# Reshaping an antibody Fv against a DUF4031 protein

The target is a DUF4031 domain-containing protein from Propionibacteriales: MTVYVDDYRTEARVGHLTARWSHLMADSVAELVAFAGRLGLQPAWLQDKPGGVHFDVTDPTRTEAIRLGAVPIRCRSEEWRRVVDEARQQHSGPRRPRRYPVEPG

The starting Fv, with VH and VL each numbered sequentially: VH: EVKLVESGGGLVQPGGSRKLSCAASGFTFNDHGMAWVRQAPGKGPEWVAFIRRGLDIAYYADTVTGRFTISRENAKNTLYLEMSSLRSEDTAMYYCARMGDGPEIFNVFDYWGQGTSVTVSS VL: DVVMTQTPLSLPVSLGDQASISCRSSQSLLYEGEFNFLHWYLQKPGQSPKLLIYKASNRFSGVPDRFSGSGSGTDFTLKISRVEAEDLGVYFCSQALQLPYTFGGGTKLEIK

Modelled complex:
Amino acid sequence: MTVYVDDYRTEARVGHLTARWSHLMADSVAELVAFAGRLGLQPAWLQDKPGGVHFDVTDPTRTEAIRLGAVPIRCRSEEWRRVVDEARQQHSGPRRPRRYPVEPG
Amino acid sequence: EVKLVESGGGLVQPGGSRKLSCAASGFTFNDHGMAWVRQAPGKGPEWVAFIRRGLDIAYYADTVTGRFTISRENAKNTLYLEMSSLRSEDTAMYYCARMGDGPEIFNVFDYWGQGTSVTVSS
Amino acid sequence: DVVMTQTPLSLPVSLGDQASISCRSSQSLLYEGEFNFLHWYLQKPGQSPKLLIYKASNRFSGVPDRFSGSGSGTDFTLKISRVEAEDLGVYFCSQALQLPYTFGGGTKLEIK
Repeated sequence: MTVYVDDYRTEARVGHLTARWSHLMADSVAELVAFAGRLGLQPAWLQDKPGGVHFDVTDPTRTEAIRLGAVPIRCRSEEWRRVVDEARQQHSGPRRPRRYPVEPG
Repeated sequence: EVKLVESGGGLVQPGGSRKLSCAASGFTFNDHGMAWVRQAPGKGPEWVAFIRRGLDIAYYADTVTGRFTISRENAKNTLYLEMSSLRSEDTAMYYCARMGDGPEIFNVFDYWGQGTSVTVSS
Repeated sequence: DVVMTQTPLSLPVSLGDQASISCRSSQSLLYEGEFNFLHWYLQKPGQSPKLLIYKASNRFSGVPDRFSGSGSGTDFTLKISRVEAEDLGVYFCSQALQLPYTFGGGTKLEIK
């Protein structure tokens, strides 16, 4: 149904890449993975965590996501909390967290 | 009708350079990630490089990193592969491939060109 | 890297036979319990690869229903219910779970 990208845009080192990162989320994992594929993100980069299922995206990828129809949402807004709650429910319960490469920069 | 037509192959000496082109038609080029995939005689395909839609962001196989550059010219519907420091191991048929763009067909190369041959021979 | 192993390397058949081709990956291609990022291609003699099956079991546009894909995780099978002359060539599996994208070494389907 809908894909969202927040405005976290916070500098961090993820893997070997230092960039500003935000979170790409969706109403379902299937929608998230399909949309991310359109961006050229790899399925293995998905973060399946108790804090919510998402992709980490750099600023250029965030801009392209919005161009492709992702809904920008503000961190800590009511809408953001609803979206994060949904993303948390998507987490695969018994699976151990995997260390995945993230989008190289 | 989706068409991908590669050109620019041929015989080249080790250490030489070559630029391949892939002319795309029959689809909205800008909407698709694009790749180069090569195939040595009698072998399975080997992915070489991938360039994302809408961004100048590219990924490379370890075997070509630092020597090859993938790029695209969206205004001309053309994909490029610049190859330098060529080795005998780079001898292959080089295919241009389109990444699918849809809710069902994603993370898969759905159409391939006919290929252009590169032979690196001393 | 995800290693893709195909068996057999060569599969001699008579026209009308059922054929079965195996592909095994060095790690699971099943993602989030929903997607197997495993694809099948056919390369007919003198041609480039053509997509047959995507995400393990989905036939690409124009692919006859005598082709079917099955399997999950690390073990996948491509079946042809009745081989026709146009089906001859080399079949490749590939994975698109992660970079580098990798391909199997191929299975040549040929006449006995």

All structures and binding outcomes here are computational estimates, and none has been measured.

## 1. In which direction does VH p.Phe29Val / VL p.Tyr101Asp push binding?

Upward, the prediction says. VH position 29, in CDR-H1, makes no lasting target contact either way, and VL Asp101, in CDR-L3, gives up the tyrosine's hydrogen bond to target Gln42. Neither change explains the gain directly. CDR-H2 may be settling differently, since VH Arg52 and Arg53 now rest against target Leu39, and VH Ile57 against target Gly105. This candidate becomes the reference, the design to beat.

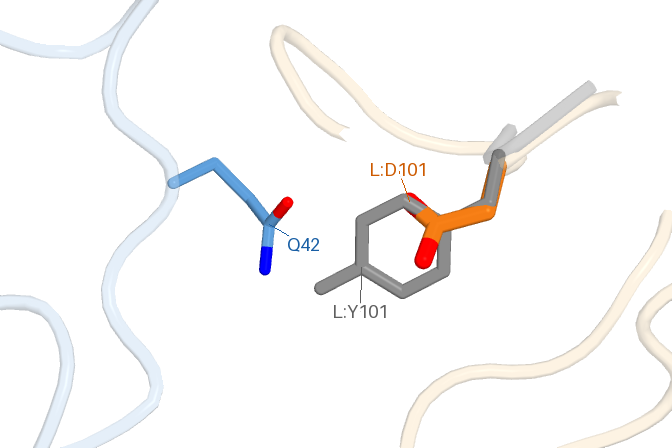
VL p.Tyr101Asp beside target Gln42, with the old side chain gray, the new one orange and the target blue. Only one of the repeated predictions is pictured each time, with dashes for its possible hydrogen bonds; the discussion ignores those that don't recur across predictions.

## 2. Is VL p.Leu30Glu / p.Tyr31Trp / p.Glu34Met / p.Asp101Tyr worth synthesizing for tighter binding?

Likely yes, as predicted binding improves. In CDR-L1, Trp31 keeps the tyrosine's contacts and adds target Val29. Met34 lies against target Val29 and Ala30, a nonpolar helical surface that glutamate only grazed, while VL Glu30 stays out of contact. The restored VL Tyr101 recovers its hydrogen bond to target Gln42.

These gains plausibly outweigh two lost contacts: VH Arg52's packing against target Leu39 and VH Asn107's hydrogen bond to the target Leu41 backbone. All four substitutions enter the reference, with no way to divide the credit.

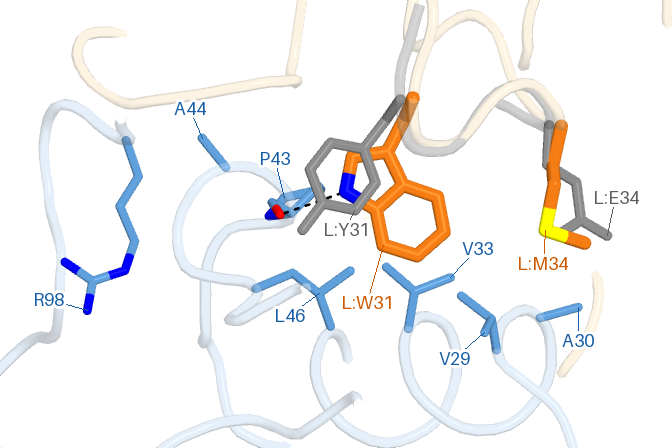
VL p.Tyr31Trp / p.Glu34Met with target Val29, Ala30, Val33, Pro43 and Leu46.

## 3. How does VH p.Arg53Tyr / p.Asn107Phe / VL p.Trp31Met / p.Glu32Arg rate as a modification?

Very harmful, by prediction. Some new contacts look attractive: VL Arg32 pairs with target Asp48, and VH Phe107, in CDR-H3, spreads from target Pro43 onto the Val33–Gly37 stretch. But the salt bridges from VH Arg53 to target Glu64, VL Glu32 to target Arg95 and VH Asp101 to target Arg38 disappear. VL Met31 also drops the hydrogen bond to the target Pro43 backbone. No single loss can be blamed, and the reference stands.

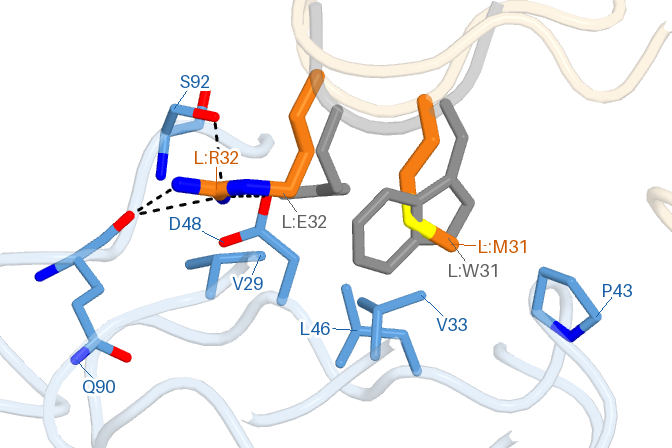
VL p.Trp31Met / p.Glu32Arg with target Val29, Pro43, Leu46, Asp48, Gln90 and Ser92.

## 4. Would the Fv bind better or worse after VH p.Gly54Thr / p.Tyr59Trp?

Far worse, the model suggests. In the reference's CDR-H2, Gly54 just brushes target Glu64 and Tyr59 leans on target Trp45. Both replacements add bulk, and threonine restricts the backbone more than glycine does. Either could upset the loop, but the candidate yields no reliable bound structure to check, and it is dropped.

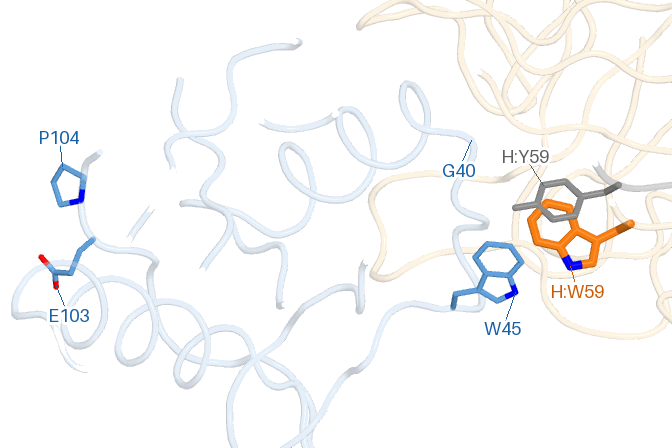
VH p.Tyr59Trp with target Gly40, Trp45, Glu103 and Pro104.

## 5. Does VH p.Tyr59Ser / VL p.Leu99Gln leave affinity intact?

No, predicted affinity drops sharply. VH Ser59 loses the aromatic ring's contact with target Trp45. VL Gln99 adds hydrogen bonding to target Gln42, but VL Tyr101 lets go of that same residue. The new polar contact seems to replace an existing one, leaving nothing to offset the missing ring. Neither substitution is kept.

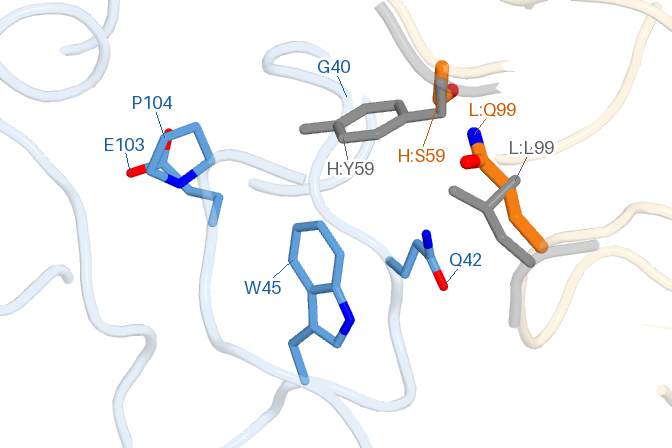
VH p.Tyr59Ser / VL p.Leu99Gln with target Gln42, Trp45 and Pro104.

## 6. Which way does VH p.Arg52Ile / VL p.Glu32Asp move binding?

Steeply downward, as modelled. VH Arg52 hydrogen-bonds to target Thr61 and the Leu39 backbone, which an isoleucine side chain cannot do. VL Glu32 reaches target Val29, Leu46 and Arg95, and aspartate is one carbon shorter. These explanations remain guesses because the candidate's placement on the target is uncertain. The reference is unchanged.

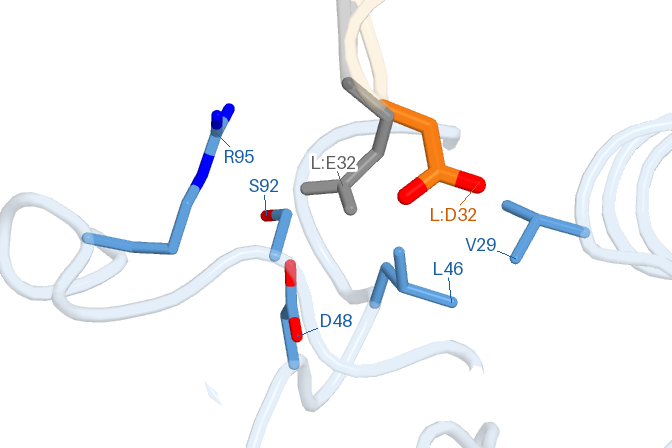
VL p.Glu32Asp laid onto the reference's pose, with target Val29, Leu46, Asp48 and Arg95.

## 7. Is VH p.Ile57Ser / p.Asp101Tyr worth making for a tighter binder?

No, it is expected to bind much worse. VH Ser57 loses the isoleucine's contact with target Gly105. In CDR-H3, Tyr101 still lies against target Arg38 but lacks the charge for aspartate's salt bridge. Either loss may contribute, and the pair is set aside.

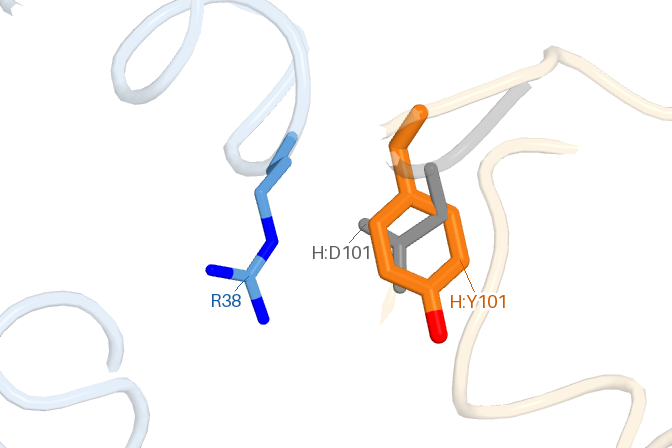
VH p.Asp101Tyr beside target Arg38.

## 8. How should we rate VH p.Ile57Pro / p.Tyr59Arg?

Most likely very harmful, going by the prediction. These substitutions remove the CDR-H2 side chains that meet target Gly105 and Trp45. Proline may distort the backbone, and arginine may be a poor stand-in for an aromatic ring. No dependable complex emerges to test either idea, so the reference holds.

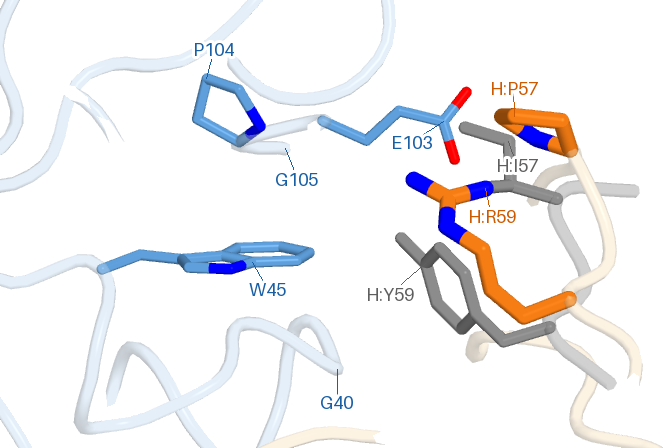
VH p.Ile57Pro / p.Tyr59Arg with target Trp45, Glu103, Pro104 and Gly105.

## 9. Is binding better or worse after VH p.Leu55Ala / VL p.Glu32Asp?

Much worse in the model. VH Ala55 no longer reaches target Pro60 and Glu64. VL Asp32 loses glutamate's packing against target Val29, Leu46 and Asp48 and its salt bridge to Arg95, yet stays near the negative Asp48. The shorter acid appears to keep the repulsion without the benefits, though its effect is not isolated. Both are discarded.

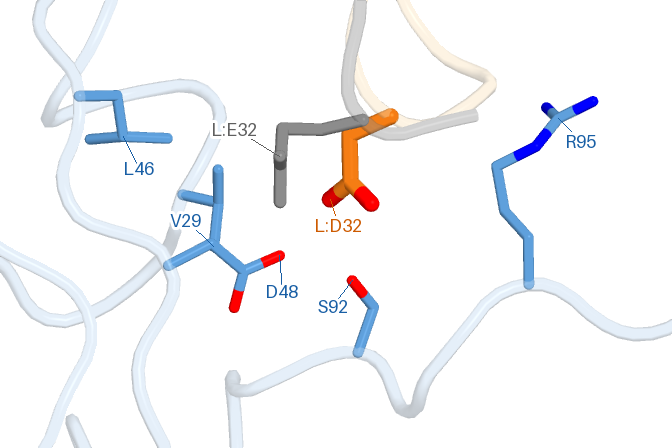
VL p.Glu32Asp with target Val29, Leu46, Asp48 and Arg95.

## 10. Does affinity stay as it is after VL p.Glu30Leu / p.Trp31Leu?

No, predicted affinity actually increases. VL position 30 returns to leucine and still has no stable target contact. VL Leu31 keeps the hydrophobic contacts with target Val33, Pro43 and Leu46 but gives up Val29 and the hydrogen bond to the Pro43 backbone. That bond is evidently dispensable here. A compact side chain may fit the patch more comfortably, although the contacts alone do not explain the gain. This is the new reference.

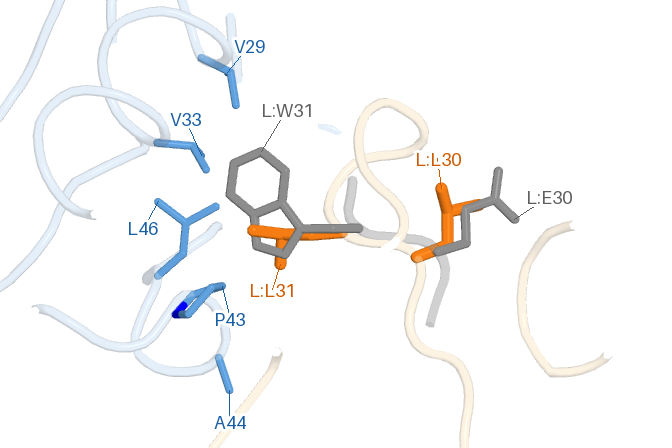
VL p.Glu30Leu / p.Trp31Leu with target Val29, Val33, Pro43 and Leu46.

## 11. In which direction does VH p.Arg52Trp / p.Asn107Met push binding?

Far downward, according to the prediction. VH Trp52 spreads over target Leu39, Gly40, Leu41, Trp45 and Thr61 but loses arginine's hydrogen bonds, and VH Phe50 leaves target Gly40. VH Met107 gains target Gly37 at the cost of the hydrogen bond to the Leu41 backbone, which Asn107 makes in this reference. Extra nonpolar contact seems a poor trade for polar partners along this stretch, and the candidate is rejected.

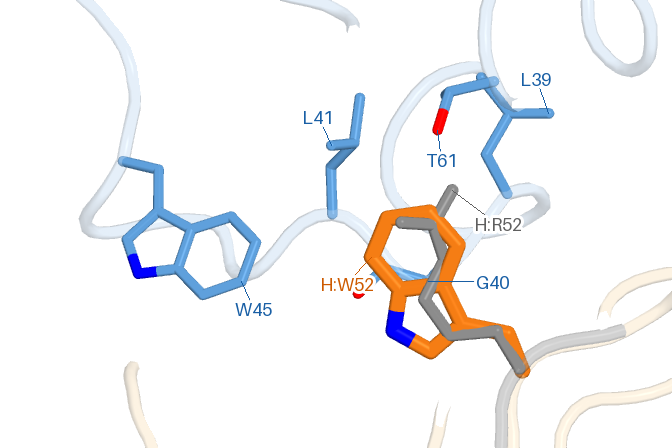
VH p.Arg52Trp with target Leu39, Gly40, Leu41, Trp45 and Thr61.

## 12. Would VH p.Leu55Arg / p.Tyr59Ser be worth synthesizing to tighten binding?

No, it is predicted to bind far worse. An arginine at VH 55 could in principle pair with target Glu64, but the model finds no convincing bound arrangement. The candidate gives up leucine's fit against target Pro60 and again removes the ring that meets target Trp45. Either could be responsible, and the reference stays.

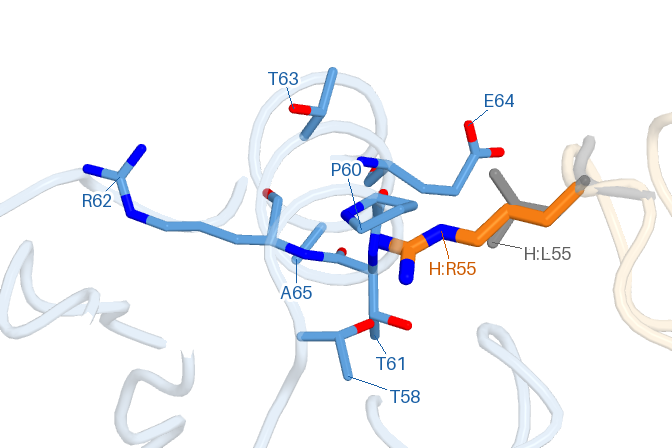
VH p.Leu55Arg laid onto the reference's pose, with target Pro60, Thr61 and Glu64.

## 13. How does VH p.Phe106Tyr / VL p.Ala96His rate?

Neutral, most likely, with predicted binding about level. In CDR-H3, Tyr106 keeps a ring against target Val33 and Ala34, losing only Gly37. In CDR-L3, His96 merely skims target Gln42 and Pro43, much as alanine skimmed Pro43. The main packing survives, which may explain the tie. Neither substitution is adopted.

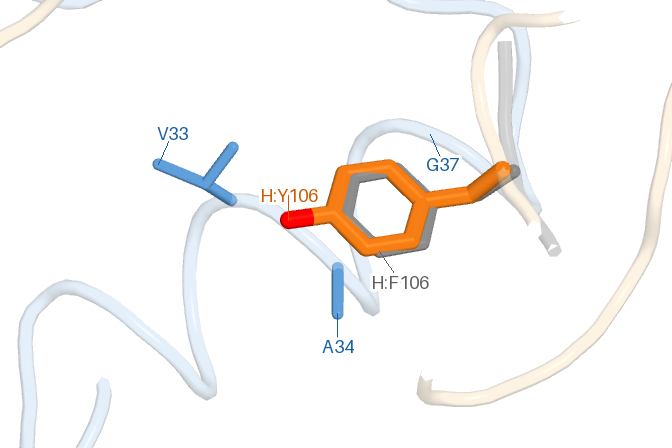
VH p.Phe106Tyr with target Val33, Ala34 and Gly37.

## 14. Would the Fv bind better or worse with VH p.Leu55Ile / VL p.Ala96Phe?

Neither, as modelled binding is similar. VH Ile55 sits more loosely than leucine against target Pro60 and Glu64, and VH Arg53 slips off target Leu39. VL Phe96, despite its size, only brushes target Pro43. Snug packing at VH 55 therefore seems less than essential, and VL 96 looks peripheral. The reference is retained.

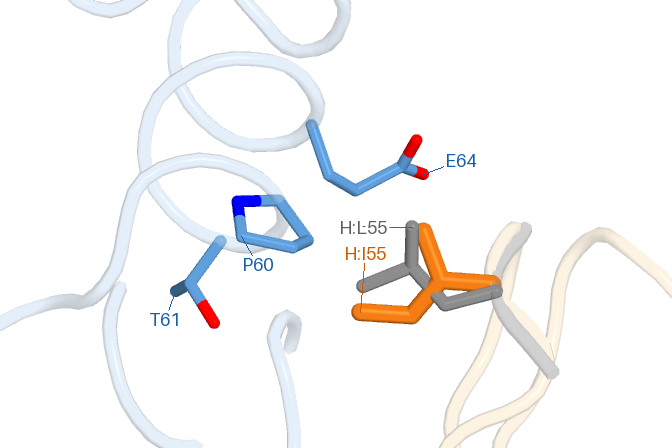
VH p.Leu55Ile with target Pro60, Thr61 and Glu64.

## 15. Does VH p.Arg53Glu / p.Gly102Asn leave affinity intact?

Yes, predicted affinity is about the same. VH Arg53 pairs with target Glu64 while sitting near the positive Arg38. Glu53 instead pairs with target Arg67 while sitting near the negative Glu64, and both versions touch target Leu68. This mixed-charge surface seems to offer either sign an attraction and a repulsion.

VH Asn102, like glycine, hardly meets target Arg38. VH Asp101 loses its salt bridge to that arginine, so the bridge is not required in every setting. The reference does not change.

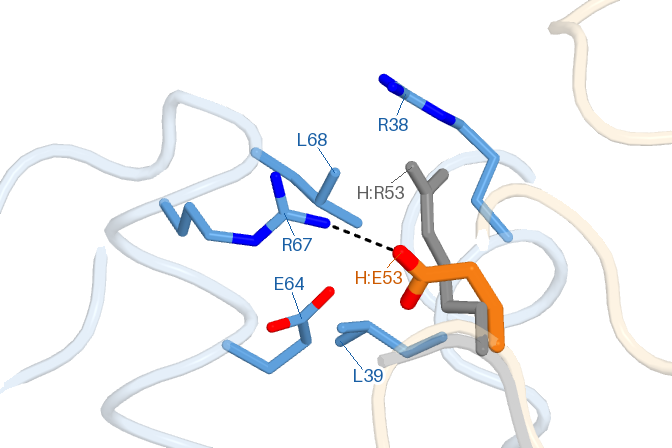
VH p.Arg53Glu with target Arg38, Leu39, Glu64, Arg67 and Leu68.

## 16. Which way does VH p.Asp101Val / p.Asn107Glu move binding?

Sharply downward, in the prediction. VH Val101 loses the salt bridge and nearly all contact with target Arg38. VH Glu107 touches target Gly37 and Pro43 but loses the hydrogen bond to the Leu41 backbone, and it places a charge against uncharged residues. A new backbone hydrogen bond from VL Leu99 to target Gln42 apparently cannot compensate. The candidate is not kept.

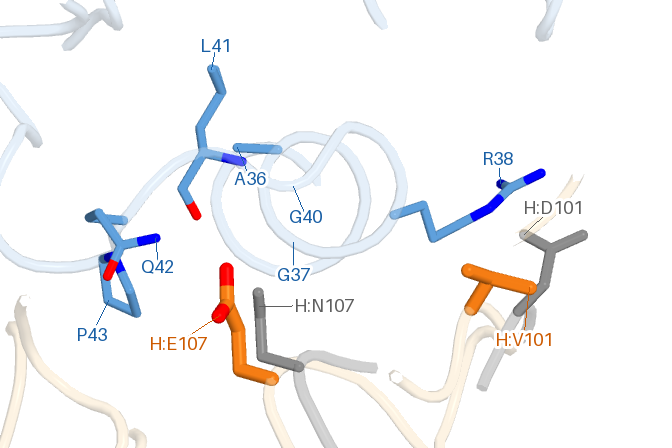
VH p.Asp101Val / p.Asn107Glu with target Gly37, Arg38, Leu41 and Pro43.

## The resulting design

Candidate 10 is the best overall, with a confidently modelled interface and predicted binding far better than the start. Its net changes are VH p.Phe29Val / VL p.Tyr31Leu / p.Glu34Met.

Its sequence is: VH: EVKLVESGGGLVQPGGSRKLSCAASGFTVNDHGMAWVRQAPGKGPEWVAFIRRGLDIAYYADTVTGRFTISRENAKNTLYLEMSSLRSEDTAMYYCARMGDGPEIFNVFDYWGQGTSVTVSS VL: DVVMTQTPLSLPVSLGDQASISCRSSQSLLLEGMFNFLHWYLQKPGQSPKLLIYKASNRFSGVPDRFSGSGSGTDFTLKISRVEAEDLGVYFCSQALQLPYTFGGGTKLEIK

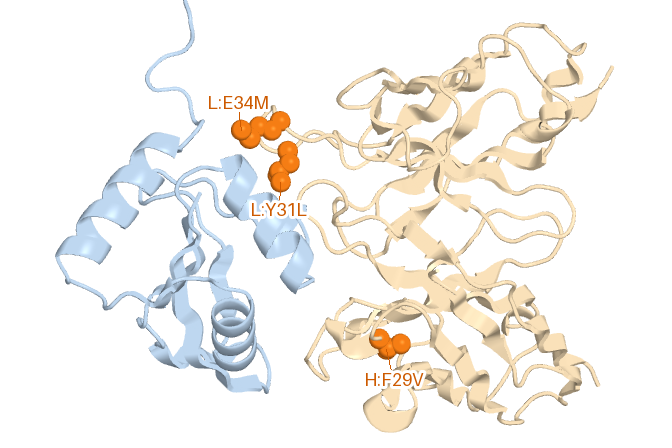
The final complex, with the target pale blue, the Fv pale orange and side chains that differ from the start as orange spheres.

## What this target wants

The predictions favor hydrophobic coverage of target Val29, Ala30, Val33, Ala34, Pro43 and Leu46. VL Leu31, Met34, Phe35 and Phe37 supply it, together with an aromatic ring at VH 106. Bigger is not necessarily better, since the best design has leucine at VL 31.

Along target Leu39 to Trp45, they favor specific polar partners. VH Arg52 bonds to the Leu39 backbone and nearby Thr61, VH Asn107 to the Leu41 backbone, VL Tyr101 to Gln42, and VL Leu97, through its backbone, to Ala44. VH Tyr59 adds a ring against target Trp45.

Every candidate that replaces VH Arg52, Ile57, Tyr59, Asp101 or Asn107, or VL Glu32, is predicted to bind far worse. Those substitutions always come with others, so this argues for caution without proving each residue essential. There seems to be more freedom at VL 96 and in the charge at VH 53, while VH 55 is safest as leucine or isoleucine. Overall, the predictions argue against shortening side chains that reach the target and against trading the polar contacts of VH 52 and 107 for bulk.